# Fitting a minibinder to a 4Fe-4S dicluster protein

The surface this binder covers is made of the two ends of the target's chain and a short stretch from further inside, mixing hydrophobic side chains, charges and exposed backbone. The target is a 4Fe-4S dicluster domain-containing protein from Intestinimonas butyriciproducens. The 94-residue binder meets it with its second and fourth helices and a loop.

Target sequence: MKYAKTVDPACTELSVCQDCGLCIARCPMDIPIPDMLLIYQRYRSEGESALSTLNTRDFPAYPIDCIECGACSSVCPKQFDPANVIREMAIVRCI

Starting binder: GPPGGDPAGRAERRKIAMVLLRPVFKIILPDFSDKDLDEDVDDVAEIMADFSIDDAKEAVAEQEAIAKENAGDPKKALYDIMKVVHRYRKRAQQ

Predicted complex (target, then binder):
């Protein structure tokens, strides 16, 4: 997706994630947000091929399942924007 | 069975999907060159090639409404367009 190359990344500071699990507890769609953040981090360093994990691993839910409630972003103690990361992944991969 | 089981028919459906999608993407990404626009259209049309032509027309009608309503907010428009694609992909897999 050429669009993804023209916009600012959804997040640039994922390396400071504390793995606290607060976002998991709040997601009504059961998206495994910490797993998605790790995949997104690889996508930022390696490119779109890193997103192939979304097609090859079985997850309980996927970025495209997000309802944009913002709960994950509201509880993140590091003030990451996980909701925005999830949206970007869905746009690039439609999954 | 799914409508995409015929490779020659699938290639034709992909071309039709690109033609249908291009005006929608032009609304969302008006400053893209034709080459960059068509690259993103092609990425989505590859998924939509598994739809019947009737389903593709139905999906694009929804996507056009989304694009017009969210002009100036390409991230929101693209995300909502992908949700339409995903819904029709699930329907095609039934």
């Amino acid at each position: 997706m050429k669009y993804a190359k023209t916009v600012d990344p959804a997040c640039t500071e994922l390396s400071v994630c504390q793995d606290c699990g607060l976002c998991i507890a709040r997601c009504p769609m059961d998206i495994p947000i910490p797993d998605m953040l790790l995949i997104y981090q690889r996508y930022r360093s390696e490119g779109e091929s890193a997103l192939s994990t979304l097609n090859t691993r079985d997850f309980p839910a996927y970025p495209i399942d997000c309802i944009e409630c913002g709960a994950c972003s509201s509880v993140c103690p590091k003030q990451f924007d996980p909701a925005n990361v999830i949206r970007e992944m869905a746009i690039v991969r439609c999954i | 069975g799914p409508p995409g089981g015929d490779p020659a028919g699938r290639a034709e459906r992909r071309k039709i999907a690109m033609v249908l999608l291009r005006p929608v993407f032009k609304i969302i990404l008006p400053d893209f060159s034709d080459k960059d626009l068509d690259e993103d259209v092609d990425d989505v049309a590859e998924i939509m090639a598994d739809f019947s032509i009737d389903d593709a027309k139905e999906a694009v009608a929804e996507q056009e409404a989304i694009a017009k309503e969210n002009a100036g907010d390409p991230k929101k428009a693209l995300y909502d367009i992908m949700k339409v694609v995903h819904r029709y992909r699930k329907r095609a897999q039934q």

All structures and binding changes here are computed predictions, not laboratory measurements. Each mutant replaces binder residues in the running best, initially the starting design, and scoring above it means better predicted binding.

## The fourth helix and its neighbours

Q: What comes of leucine in place of Asp50 and arginine in place of Lys75? Loop residue Asp50 has no steady target contact; Lys75, in the fourth helix, rests against target Arg87 and hydrogen-bonds through its backbone to target Tyr3.

A: The mutant scores far below the running best. Arg75 keeps those contacts and adds hydrogen bonds to target Asn84, but sits near Arg87's like charge. Binder Lys76 loses its salt bridge to target Glu68, though others form elsewhere. Repulsion may contribute, as may the leucine.

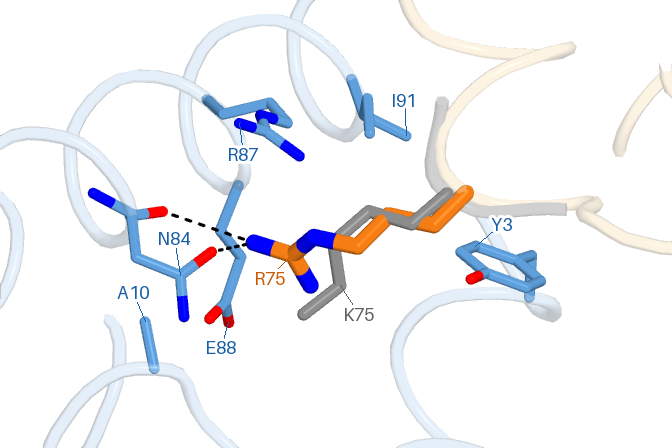
Arginine (orange) in place of Lys75 (gray), with target residues including Tyr3, Asn84 and Arg87 (blue). Only one of the repeated predictions is pictured each time, with dashes for its possible hydrogen bonds; the text goes by what most predictions agree on, which may be fewer bonds.

Q: How about serine in place of Asp43 and alanine in place of Leu78? Asp43, in the second helix, hydrogen-bonds to target Met1's backbone, and Leu78 packs against target Tyr3 and Ile91.

A: This pair scores far below the running best, with no reliable bound structure. The shorter side chains probably give up a polar anchor and hydrophobic filling.

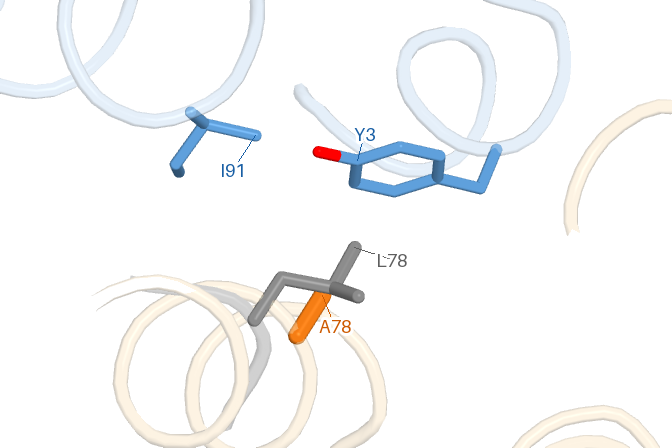
Alanine in place of Leu78, beside target Tyr3 and Ile91.

Q: Binder loop residue Leu29 touches target Tyr3, while binder Lys83 hydrogen-bonds to the backbone of target Ile64 and Cys66. What follows from phenylalanine in place of Leu29 and histidine in place of Lys83?

A: The result scores far below the running best, and its placement is uncertain. Histidine may be too short to reach those carbonyls.

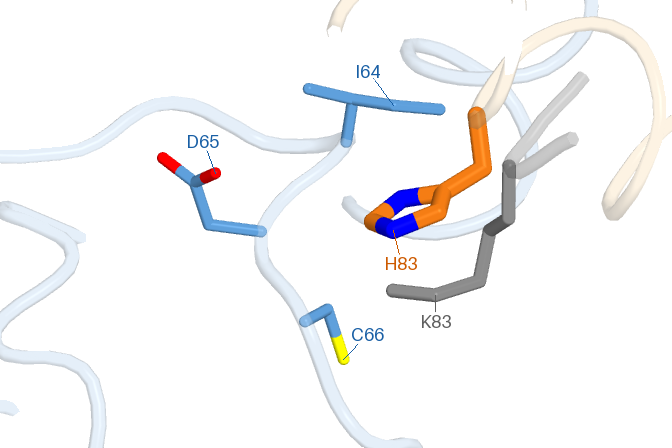
Histidine in place of Lys83, near target Ile64, Asp65 and Cys66.

## The target's chain ends

Q: What about arginine in place of Asp40 and lysine in place of Pro74? Asp40, in the second helix, hydrogen-bonds to the backbone of target Lys2 and Tyr3; Pro74, in the fourth, leans on that tyrosine.

A: It scores far below the running best, without a convincing complex. Backbone NH groups need an acceptor, which arginine's side chain lacks, so that anchor is probably lost.

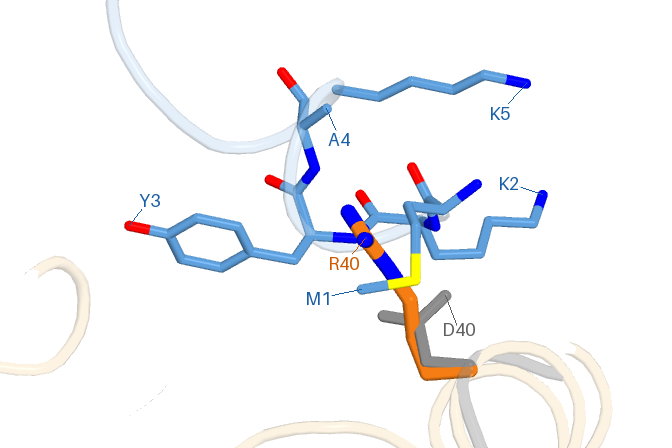
Arginine in place of Asp40, overlaid on the earlier pose beside target Met1, Lys2 and Tyr3.

Q: Binder Asp36 touches target Lys2, and binder Arg89 hydrogen-bonds to target Cys94's backbone. How does alanine in place of Asp36 fare with isoleucine in place of Arg89?

A: Together they score far below the running best, leaving the binding geometry unresolved. Losing polar groups at both chain ends of the target could be responsible.

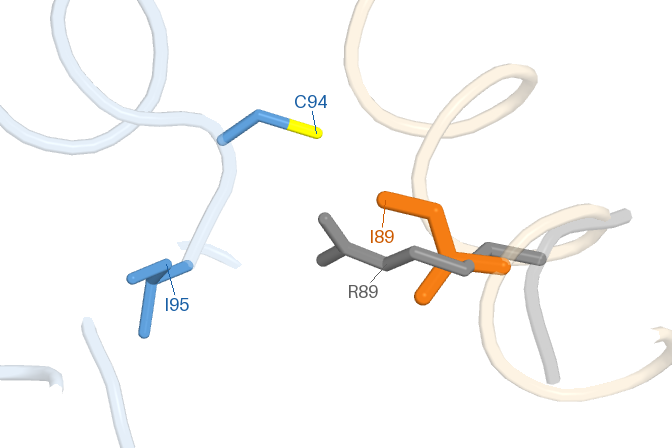
Isoleucine in place of Arg89, near target Cys94 and Ile95.

Q: What happens with serine in place of Asp40 and aspartate in place of Arg89, where both original residues hydrogen-bond to target backbone?

A: The mutant scores far below the running best and cannot be placed reliably. Serine may lack the reach, and aspartate cannot donate hydrogen bonds as arginine does.

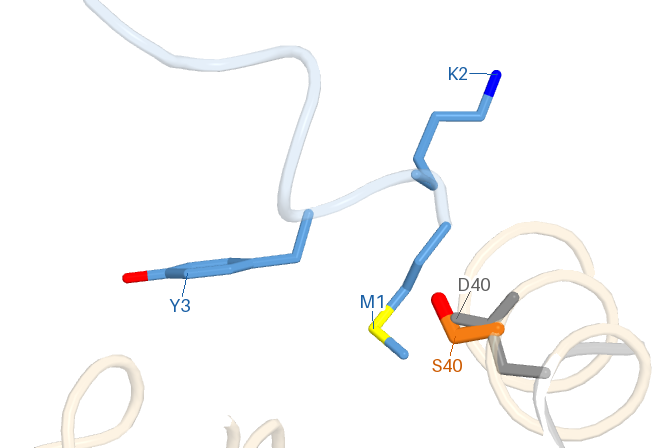
Serine in place of Asp40, beside target Met1, Lys2 and Tyr3.

## Around the target's Tyr3

Q: Binder Leu29 packs against target Tyr3, whose backbone bonds to binder Asp40. What does arginine in place of Leu29 do alongside glycine in place of Asp40?

A: This design scores far below the running best, with no trustworthy contacts. Glycine removes the acceptor and may also loosen the second helix.

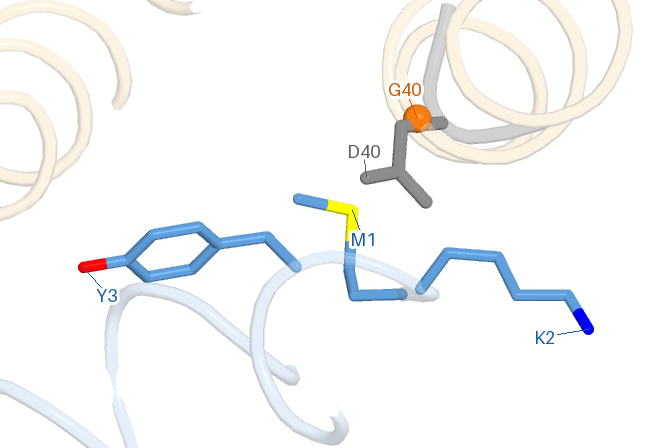
Glycine in place of Asp40, overlaid on the earlier pose beside target Met1, Lys2 and Tyr3.

Q: How about methionine in place of Phe32 and isoleucine in place of Leu78? Loop residue Phe32 covers target Lys2, Tyr3 and Thr6; Leu78 meets target Tyr3 and Ile91.

A: The pair scores far below the running best, and no clear binding mode emerges. Both replacements remain hydrophobic, suggesting that shape matters at one position or both.

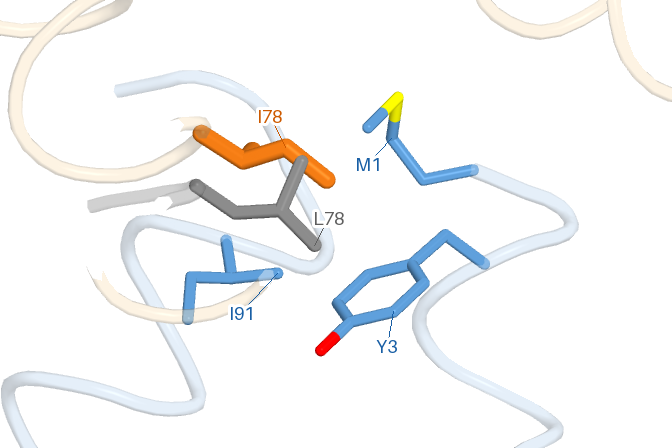
Isoleucine in place of Leu78, among target Met1, Tyr3 and Ile91.

Q: Binder Glu39, in the second helix, touches target Lys2, and binder Pro74 touches target Tyr3. What comes of alanine in place of Glu39 and arginine in place of Pro74?

A: This mutant scores below the running best. Both new residues keep those partners, but binder Leu29 leaves target Tyr3 and binder Lys75 leaves target Arg87. The cost may lie in that disturbed packing.

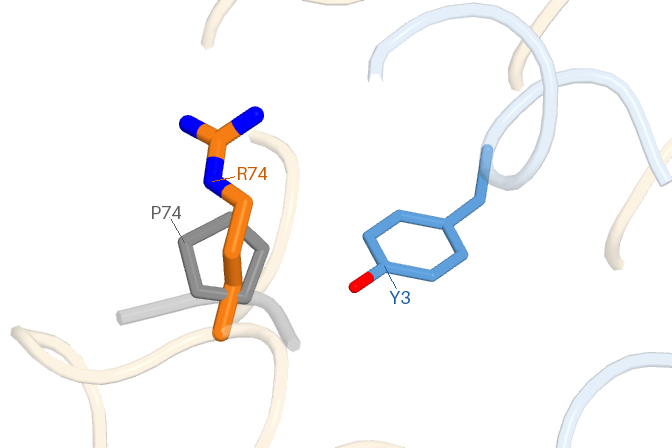
Arginine in place of Pro74, beside target Tyr3.

Q: What about asparagine in place of Phe32 and serine in place of Lys75? Both originals contact target Tyr3, and Lys75 also lies against target Arg87.

A: They score far below the running best, with the complex left uncertain. Small polar side chains probably supply too little packing surface.

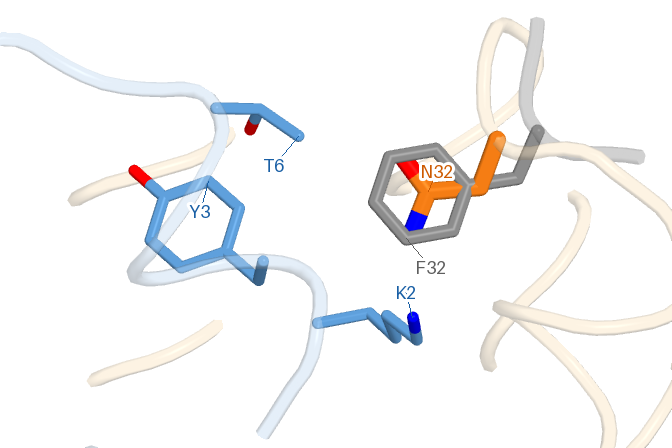
Asparagine in place of Phe32, overlaid on the earlier pose near target Lys2, Tyr3 and Thr6.

Q: How does the binder fare with glycine in place of Phe32 and histidine in place of Leu78, two residues that flank target Tyr3?

A: It scores far below the running best and finds no dependable position. Removing one ring and introducing a polar one likely spoils the tyrosine's hydrophobic surroundings.

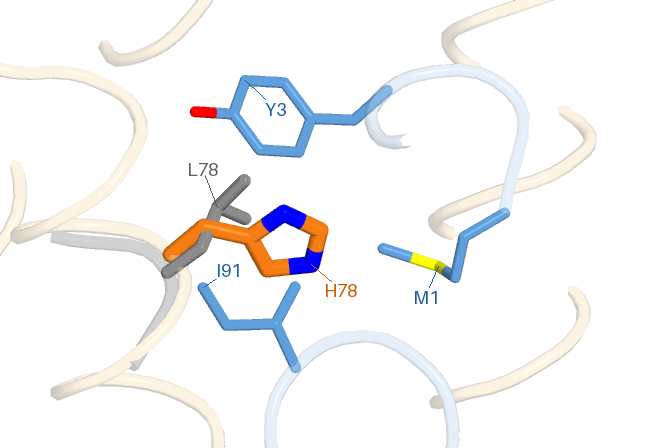
Histidine in place of Leu78, overlaid on the earlier pose among target Met1, Tyr3 and Ile91.

## The flanks of the interface

Q: What follows from glutamine in place of Leu29 and isoleucine in place of Lys83? Leu29 touches target Tyr3; Lys83 bonds to the backbone of target Ile64 and Cys66.

A: The mutant scores far below the running best, its docking unresolved. Isoleucine, like histidine earlier, lacks lysine's long-reaching amine, though both mutants also change Leu29.

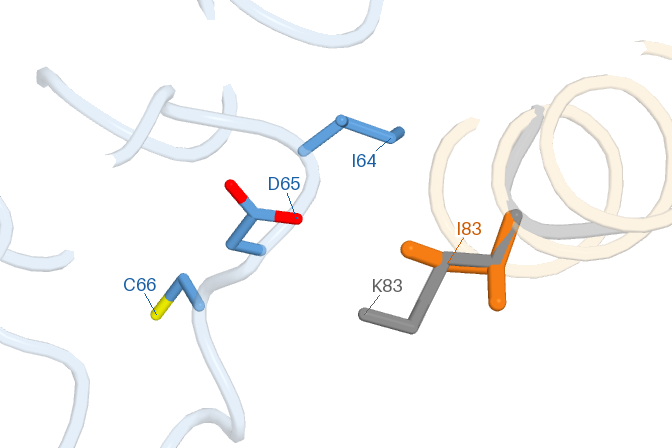
Isoleucine in place of Lys83, overlaid on the earlier pose near target Ile64, Asp65 and Cys66.

Q: Binder Ile47, in the second helix, meets target Cys94, and binder His86, in the fourth, meets target Ile64. How about methionine in place of Ile47 and valine in place of His86?

A: This combination scores far below the running best. No reliable structure shows why, though valine is shorter and suits helices poorly.

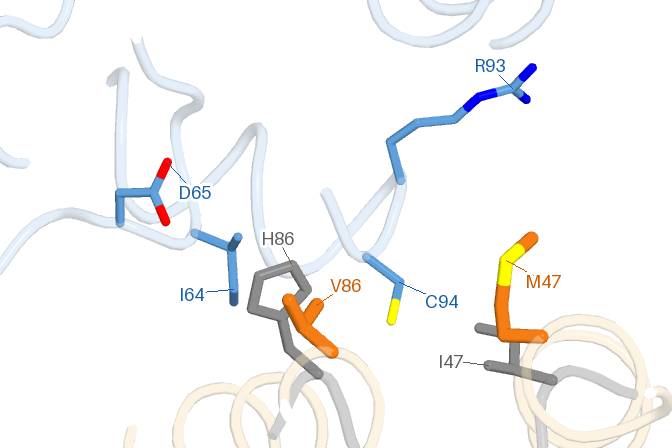
Valine in place of His86 and methionine in place of Ile47, near target Ile64, Asp65, Arg93 and Cys94.

Q: What happens with lysine in place of Leu29 and asparagine in place of Asp36, which touch target Tyr3 and Lys2 respectively?

A: The design scores far below the running best, without a credible bound arrangement. Adding positive charge and removing negative charge near target Lys2 may be unfavorable.

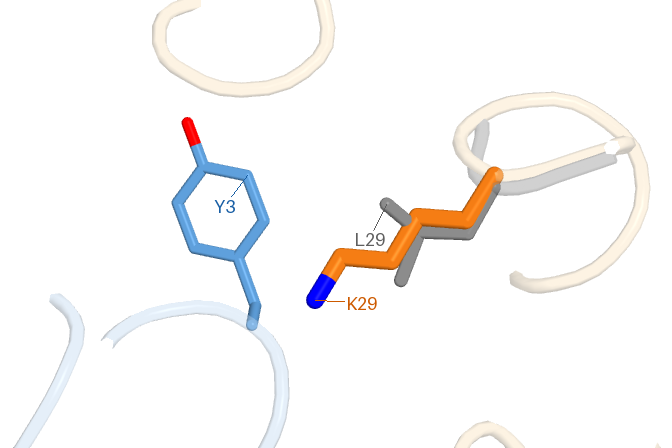
Lysine in place of Leu29, overlaid on the earlier pose beside target Tyr3.

## Around the target's Glu68

Q: What comes of glycine in place of Ala49 and phenylalanine in place of Tyr79? Loop residue Ala49 makes no lasting target contact. Tyr79, in the fourth helix, hydrogen-bonds to target Cys66's backbone and packs against target Glu68, Arg87, Ala90 and Ile91.

A: This mutant scores above the running best, until now the starting design, and both replacements carry forward. Phe79 keeps the packing and touches Cys66 without the hydrogen bond. Gly49 has no steady partner, and binder Glu39 leaves target Lys2. The pocket may prefer a ring with no hydroxyl to strip of water, but glycine could also relax the loop.

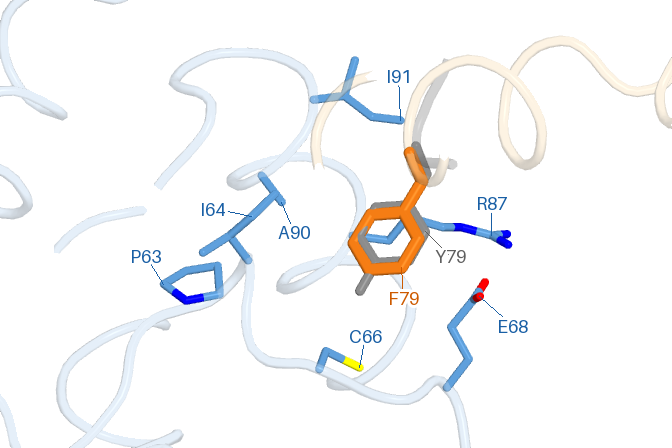
Phenylalanine in place of Tyr79, among target Cys66, Glu68, Arg87, Ala90 and Ile91.

Q: What about lysine in place of Ile47 and arginine in place of Asp80? Ile47 touches target Cys94; Asp80, in the fourth helix, sits near target Glu68, which is also negative.

A: The pair scores above the running best and is kept. Lys47 still touches Cys94, while Arg80 packs against Glu68 and forms a salt bridge with it. Binder Lys76 loses its own bridge there, binder Arg89 loses its bond to Cys94, and binder Asp43 gains packing against target Met1. Turning repulsion into attraction is a likely reason, although neither replacement is tested alone.

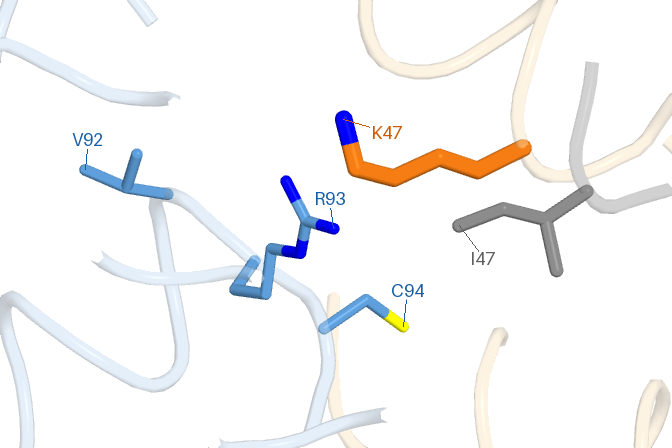
Lysine in place of Ile47, near target Val92, Arg93 and Cys94.

## The whole interface

The best design carries Lys47, Gly49, Phe79 and Arg80. It scores far above the start, with a confidently predicted interface.

Final binder: GPPGGDPAGRAERRKIAMVLLRPVFKIILPDFSDKDLDEDVDDVAEKMGDFSIDDAKEAVAEQEAIAKENAGDPKKALFRIMKVVHRYRKRAQQ

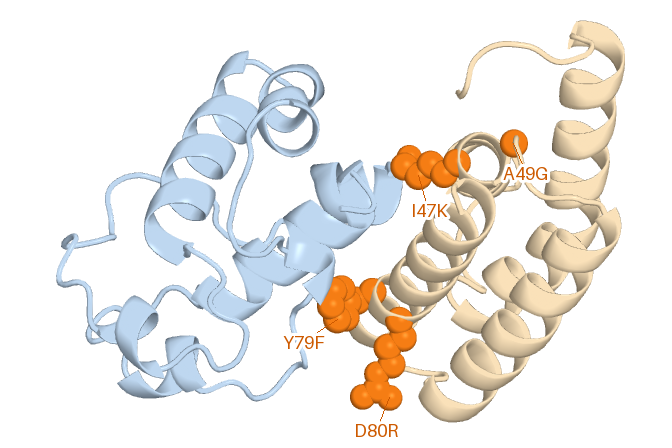
The final complex, with the target pale blue, the binder pale orange and side chains that differ from the start as orange spheres.

Because replacements come in pairs, preferences at single positions are inferences. The predictions favor well-fitted hydrophobic side chains around target Tyr3 and Ile91, supplied by binder Leu29, Phe32, Pro74 and Leu78, plus a plain aromatic ring at binder position 79. They also favor partners for exposed target backbone: binder Asp40 and Asp43 at the chain's beginning, and the long binder Lys83 at target Ile64 and Cys66.

Charges are best matched, as with binder Asp36 by target Lys2 and binder Arg80 by target Glu68, while binder position 47 accepts isoleucine or lysine against target Cys94. The predictions argue against shrinking, reshaping or adding polarity to the hydrophobic cluster around Tyr3, removing those backbone anchors, or pressing like charges against target Arg87 and Glu68.